Biochemist: A lysine projects from a helix of our target, a co-chaperone DjlA N-terminal domain-containing protein, near a pair of phenylalanines. The binder is a nanobody, numbered sequentially rather than by antibody convention.

The target is: MQPFDAQRFYGEISLAVTAFFSLNDKESLLIVGDLLGCLAEEADVLAQHADTPATARYQLAYDNLATVAKKLQINELLAMLNRLAKCDSPAHTGERKRVINEILKQLDAARALHSF

The starting binder is: QVQLQESGGGLVQAGGSLRLSCAASGSVSIILITDWDRQAPGKQRELVATIANNGKTRYADSVKGRFTISRDNAKNTVYLQMNSLKPEDTAVYYCNALVLSEPRPFVVYWGQGTQVTVSS

A model of the two together, with the target as the first chain:
């Protein structure tokens, strides 16, 4: 597992948008911003429900994140989501919260880079 | 809202062909990626084929060379041409699409599924 690198993560997301869509530069920037926002919203839901991963609210947020990450081939996010999927019992609550926090930190850092 | 409607499934002999359709309807939206997935009884759902807004396609190894995904933008319809069908292709086939729309972009919509049965 490579160490956290906000520029690599942001670059992967930006590349996903340009690799799959016929968009001009301005459209690409807007879409990347929207994508980061949507991912952050779902990750916030995971954090809000981290003590109760069996709830429908948590599972829907996880499924939304995983589906978008799979379709756009955002590999670093997929890797973190795969780790999170293994944290499905009360014994894993500490690790679950750590992984969710890492997802949030990477998304926040990418959004900061996007604003420049 | 976007609605996806699959059609074209049915019963076919091994070696035969079928063409599945996934027609999108509803509010003005940009469809960014459309996938065909399949699920056989007792198995996990698997990705079969992908077509992106820019025309880029990808296929599962098990269907490469036999299946072709394509899109007709005028009809908002994605097709899966399935040739040289095998009994192991028997499954419910689902289309699903990543859509950019308002007020919430990046929503995934799913079709209801269409049954494909390949007999020996």
């Amino acid at each position: 597992m490579q160490p956290f690198d906000a520029q690599r993560f942001y670059g992967e997301i930006s590349l996903a948008v340009t690799a799959f869509f016929s968009l001009n530069d301005k459209e690409s920037l807007l879409i990347v911003g929207d994508l980061l926002g949507c991912l952050a919203e779902e990750a916030d839901v995971l954090a809000q429900h981290a003590d109760t991963p069996a709830t429908a609210r948590y599972q829907l947020a996880y499924d939304n994140l995983a589906t978008v990450a799979k379709k756009l081939q955002i590999n670093e996010l997929l890797a973190m989501l795969n780790r999170l999927a293994k944290c499905d019992s009360p014994a894993h609550t500490g690790e679950r919260k750590r992984v969710i926090n890492e997802i949030l930190k990477q998304l926040d850092a990418a959004r900061a880079l996007h604003s420049f | 809202q976007v609605q996806l409607q699959e059609s074209g499934g049915g019963l076919v002999q091994a070696g035969g062909s079928l063409r599945l359709s996934c027609a999108a309807s509803g509010s003005v939206s940009i469809i960014l990626i459309t996938d065909w997935d399949r699920q056989a009884p007792g198995k996990q759902r698997e990705l079969v084929a992908t077509i992106a807004n820019n025309g880029k396609t990808r296929y599962a190894d098990s269907v490469k060379g036999r299946f072709t995904i394509s899109r007709d933008n005028a009809k908002n319809t994605v097709y899966l041409q399935m040739n040289s069908l095998k009994p192991e292709d028997t499954a419910v086939y689902y289309c699903n699409a990543l859509v950019l729309s308002e007020p919430r972009p990046f929503v995934v919509y799913w079709g209801q599924g269409t049954q494909v049965t390949v007999s020996s």

Structural biologist: That is the target's K71, with F20 and F21. Every structure and outcome here is predicted, with no binding measurements behind it.

Biochemist: Each trial edits the baseline, the best binder so far. What does N to W at position 96, in CDR3, do?

Structural biologist: Predicted binding is reduced. N96 hydrogen-bonds to the target's K71, and a bulky tryptophan probably cannot take its place. The variant has no reliable placement.

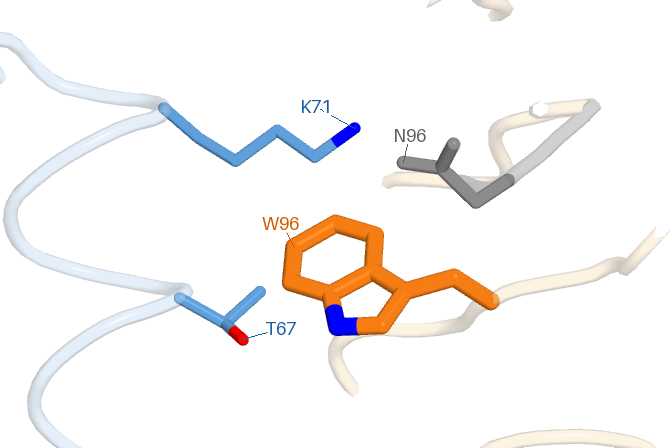
N to W at position 96, old side chain gray and new orange, with target T67 and K71 in blue. Only one of the repeated predictions is pictured each time, with dashes for its possible hydrogen bonds; the text counts only contacts that most of the models share.

Biochemist: And I to P at position 33 and D to E at 35 in CDR1, with N to T at 53 in CDR2?

Structural biologist: Predicted affinity is lower. In the baseline, I33 rests on target F20 and K71, D35 forms a salt bridge with K71, and N53 touches F21. The new pose is uncertain, and no single edit can be blamed.

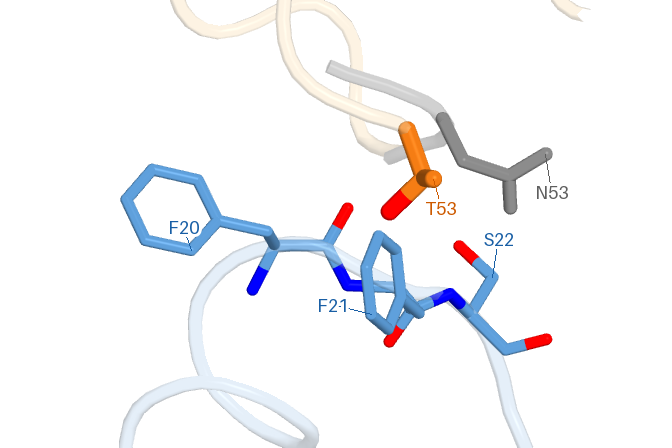
N to T at position 53, overlaid on the earlier pose, with target F20, F21 and S22.

Biochemist: What about F to I at position 106, in CDR3?

Structural biologist: Predicted binding is improved, making this the baseline. Isoleucine keeps the ring's contacts with target I31, D34 and L35, though it and P105 lose C38. Binder N96 gains a backbone hydrogen bond to target K71. A smaller hydrophobic side chain may seat the loop better.

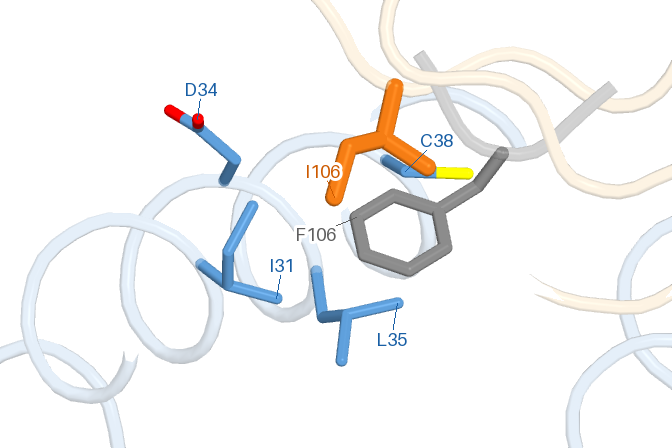
F to I at position 106, with target I31, D34, L35 and C38.

Biochemist: A to V at position 52, in CDR2?

Structural biologist: This is expected to be a much weaker binder. A52 lies against target F20, apparently with little room for valine's branches, and the variant cannot be placed confidently.

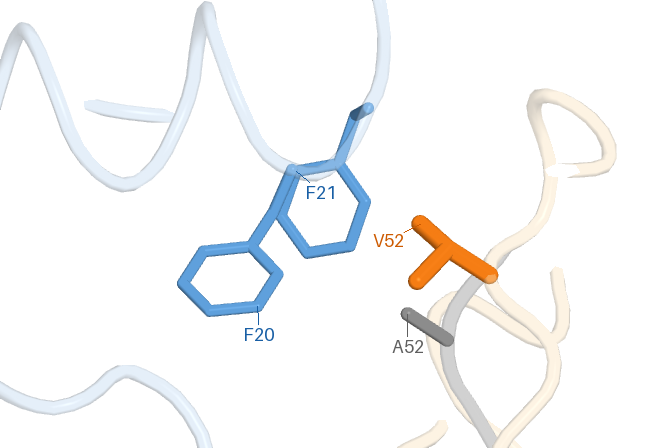
A to V at position 52, with target F20 and F21.

Biochemist: Suppose CDR3 takes L to F at position 100, I to V at 106 and V to I at 108.

Structural biologist: Predicted affinity drops. F100 keeps target I31 and adds D34, V106 loses I31, and I108 trades target N64 for T67 and V68. Binder L32 gains target I31, while N96 loses its backbone hydrogen bond. These effects cannot be separated.

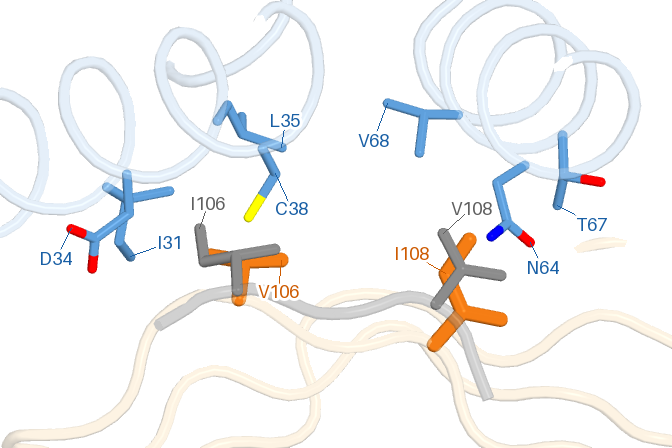
I to V at position 106 and V to I at 108, with target I31, L35, N64 and T67.

Biochemist: How does D to N at position 35 fare?

Structural biologist: Predicted binding is greatly reduced. Asparagine is similar in size but cannot keep the salt bridge to target K71, and no dependable pose emerges. That suggests the charge itself matters.

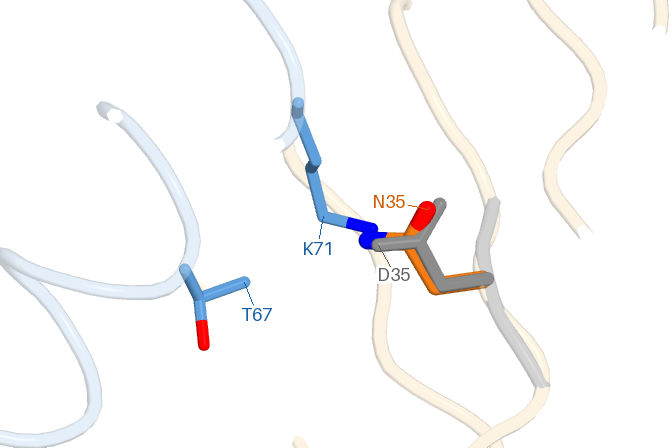
D to N at position 35, overlaid on the earlier pose, with target T67 and K71.

Biochemist: And N to L at position 53, L to R at 100 and V to G at 107?

Structural biologist: Predicted affinity is much higher, and all three join the baseline. L53 gives up a hydrogen bond to the backbone of target S22 but keeps F21 and reaches L23. R100 retains target I31 and adds a salt bridge with D34. G107 grazes target C38, where valine had no steady contact. Leucine plausibly suits its nonpolar patch, and arginine its mixed nonpolar and acidic one, but neither is tested alone.

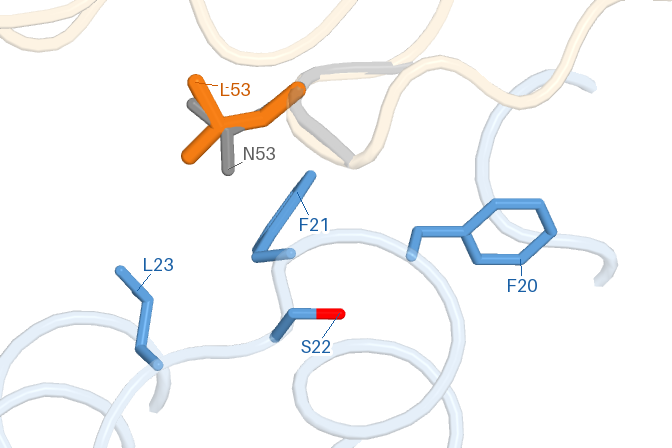
N to L at position 53, with target F20, F21, S22 and L23.

Biochemist: What follows from I to P at position 33, T to K at 34 and D to W at 35?

Structural biologist: A far weaker binder is expected, with no trustworthy pose. I33 contacts target F21, K71 and L72, while T34 brushes K71 and D35 pairs with it. Removing the acid and adding a positive charge near that lysine probably both hurt.

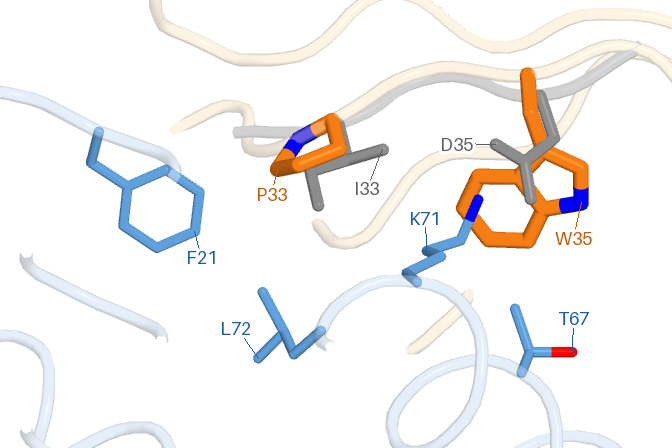
I to P at position 33 and D to W at 35, overlaid on the earlier pose, with target F21, K71 and L72.

Biochemist: L to D at position 98, in CDR3?

Structural biologist: Predicted affinity falls sharply. L98 sits against target L35, where burying a carboxylate would likely be costly. The variant's placement is unresolved.

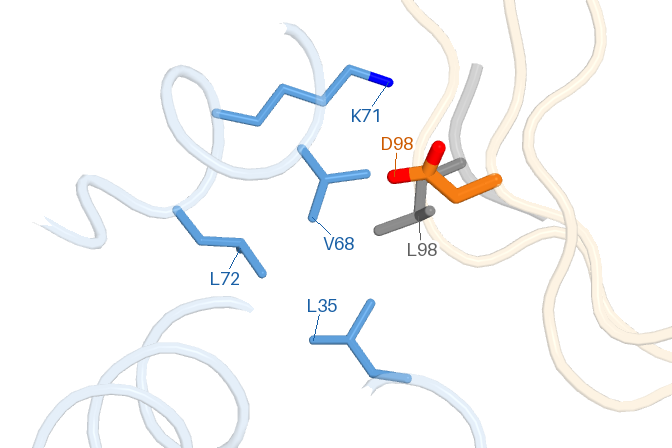
L to D at position 98, with target L35, V68, K71 and L72.

Biochemist: What about V to P at position 108?

Structural biologist: Predicted binding is reduced. Proline keeps target N64 and T67 and adds V68, and binder I33 and L98 gain packing. However, binder I106 loses target C38, and framework W110 loses its hydrogen bond to N64. Proline's rigid backbone may displace those neighbours.

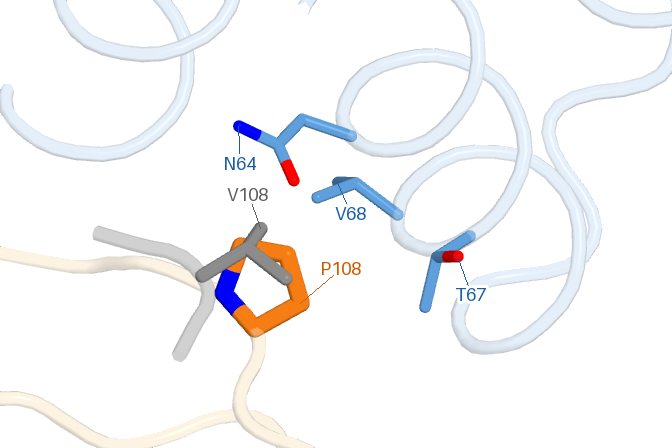
V to P at position 108, with target N64, T67 and V68.

Biochemist: Take L to F at position 32, I to P at 33 and L to G at 53.

Structural biologist: Predicted affinity is far lower. F32 still meets target F21, but P33 loses F21 and L72, and G53 loses F21 and L23. They gain backbone hydrogen bonds to target K71 and F20 respectively, while binder N54 loses its backbone pairing and packing with F20. The lost packing may outweigh the new bonds.

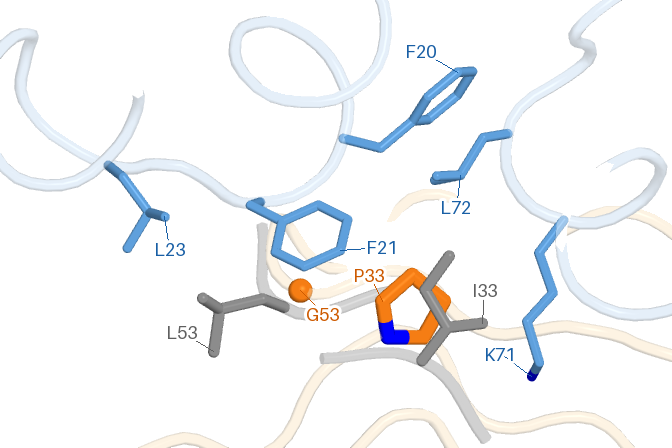
I to P at position 33 and L to G at 53, with target F20, F21, L23 and K71.

Biochemist: R to N at position 58, in CDR2?

Structural biologist: Predicted binding is essentially unchanged, so the baseline stays. Arginine only skims target K70 and Q73, and asparagine makes no lasting contact, so little seems at stake.

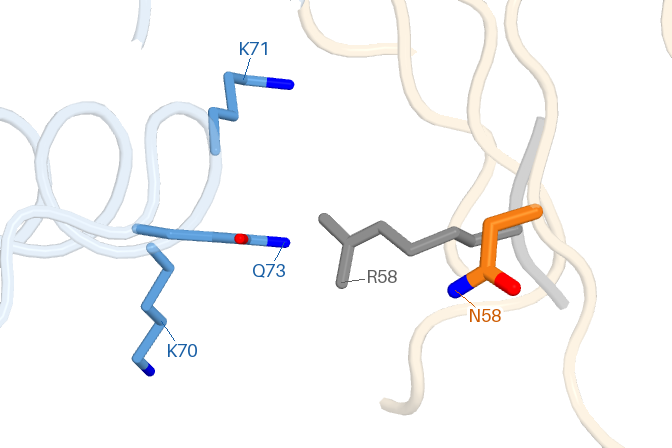
R to N at position 58, with target K70, K71 and Q73.

Biochemist: And T to P at position 34?

Structural biologist: Predicted affinity is about level, and the edit is not kept. Either residue makes only glancing contact with target K71. Binder I33 gains a backbone hydrogen bond to that lysine without evident benefit.

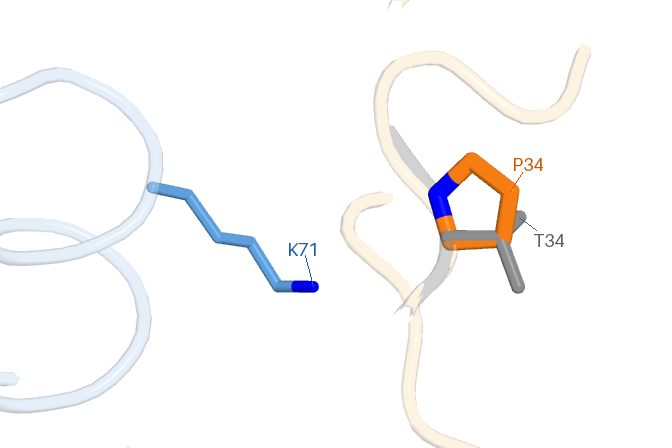
T to P at position 34, with target K71.

Biochemist: How about I to V at position 33, D to S at 35 and N to G at 96?

Structural biologist: Predicted binding is strongly reduced. All three original residues engage target K71. The new pose is unreliable, but serine lacks D35's charge and glycine lacks N96's amide, which probably leaves the lysine poorly held.

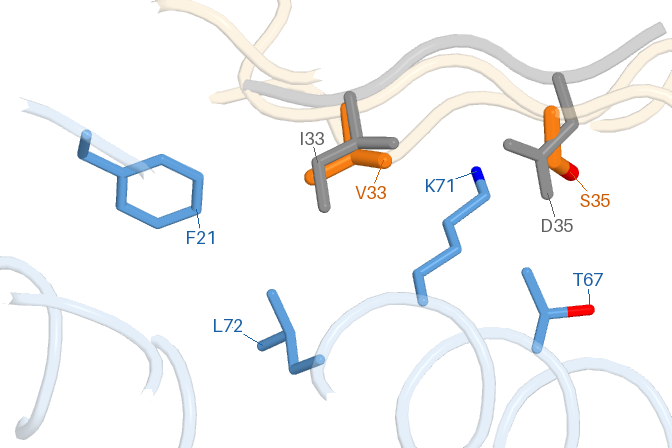
I to V at position 33 and D to S at 35, with target F21, K71 and L72.

Biochemist: L to D at position 32, K to L at 56 and L to Q at 98?

Structural biologist: That is expected to bind much more weakly. L32, K56 and L98 lean on target F21, F20 and L35 respectively. Polar replacements for the leucines may suit those surfaces badly, though the edits come together and yield no clear pose.

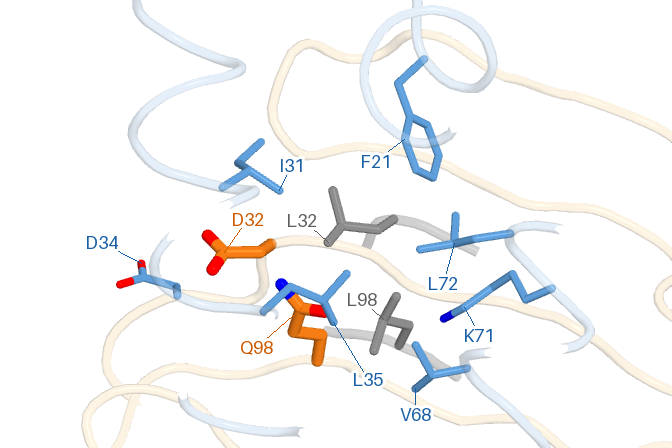
L to Q at position 98 and L to D at 32, with target F21, I31, L35 and L72.

Biochemist: What does L to V at position 32 do?

Structural biologist: Predicted affinity is much lower. Valine still touches target F21, but binder I33, R100 and I106 lose packing against target L72, I31 and C38 respectively. Leucine's reach may help position the wider interface.

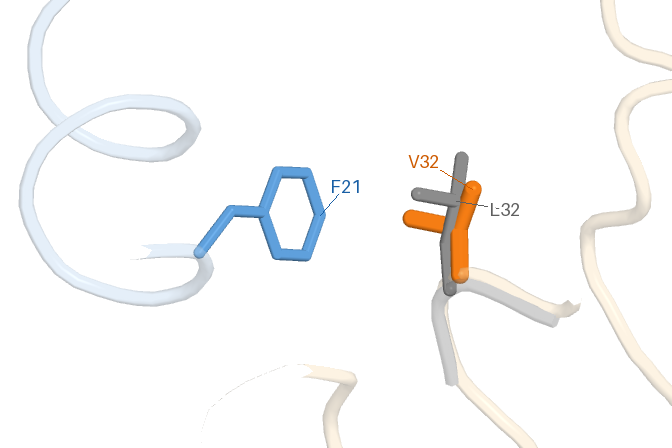
L to V at position 32, with target F21.

Biochemist: And V to I at position 99, in CDR3?

Structural biologist: Predicted binding is improved, and the edit is kept. Neither residue steadily touches the target, so the contacts do not explain the gain.

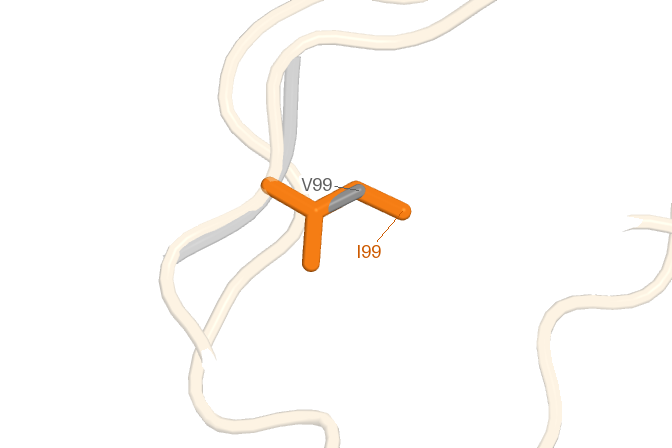
V to I at position 99, with no target residue close enough to draw.

Biochemist: Which design comes out best overall?

Structural biologist: That one, carrying L53, I99, R100, I106 and G107. It is expected to be a much stronger binder than the start, and its interface is confidently modelled.

Its sequence is: QVQLQESGGGLVQAGGSLRLSCAASGSVSIILITDWDRQAPGKQRELVATIALNGKTRYADSVKGRFTISRDNAKNTVYLQMNSLKPEDTAVYYCNALIRSEPRPIGVYWGQGTQVTVSS

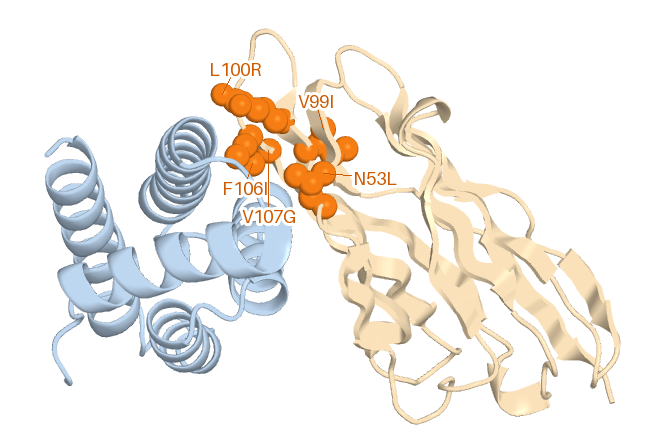
The final complex, target pale blue and binder pale orange, with side chains changed from the start as orange spheres.

Biochemist: So what does this target want from a binder?

Structural biologist: The predictions favor surrounding target K71 with an acid at binder position 35, a compact hydrogen-bonding residue at 96 and isoleucine at 33. Against target F20, F21 and L23, they favor a small alanine at 52 and leucines at 32 and 53, with binder N54 bonding to the target backbone.

Along the target helix bearing I31, D34 and L35, they prefer isoleucine to phenylalanine at 106, and favor leucine at 98 and arginine at 100, although R100 and L53 earn support only jointly with G107. Binder R104 also pairs with target E41, and V108 and W110 meet target N64.

The predictions argue against neutralizing binder position 35, enlarging 52 or 96, shortening 32, or placing an acid at 98 or proline at 108.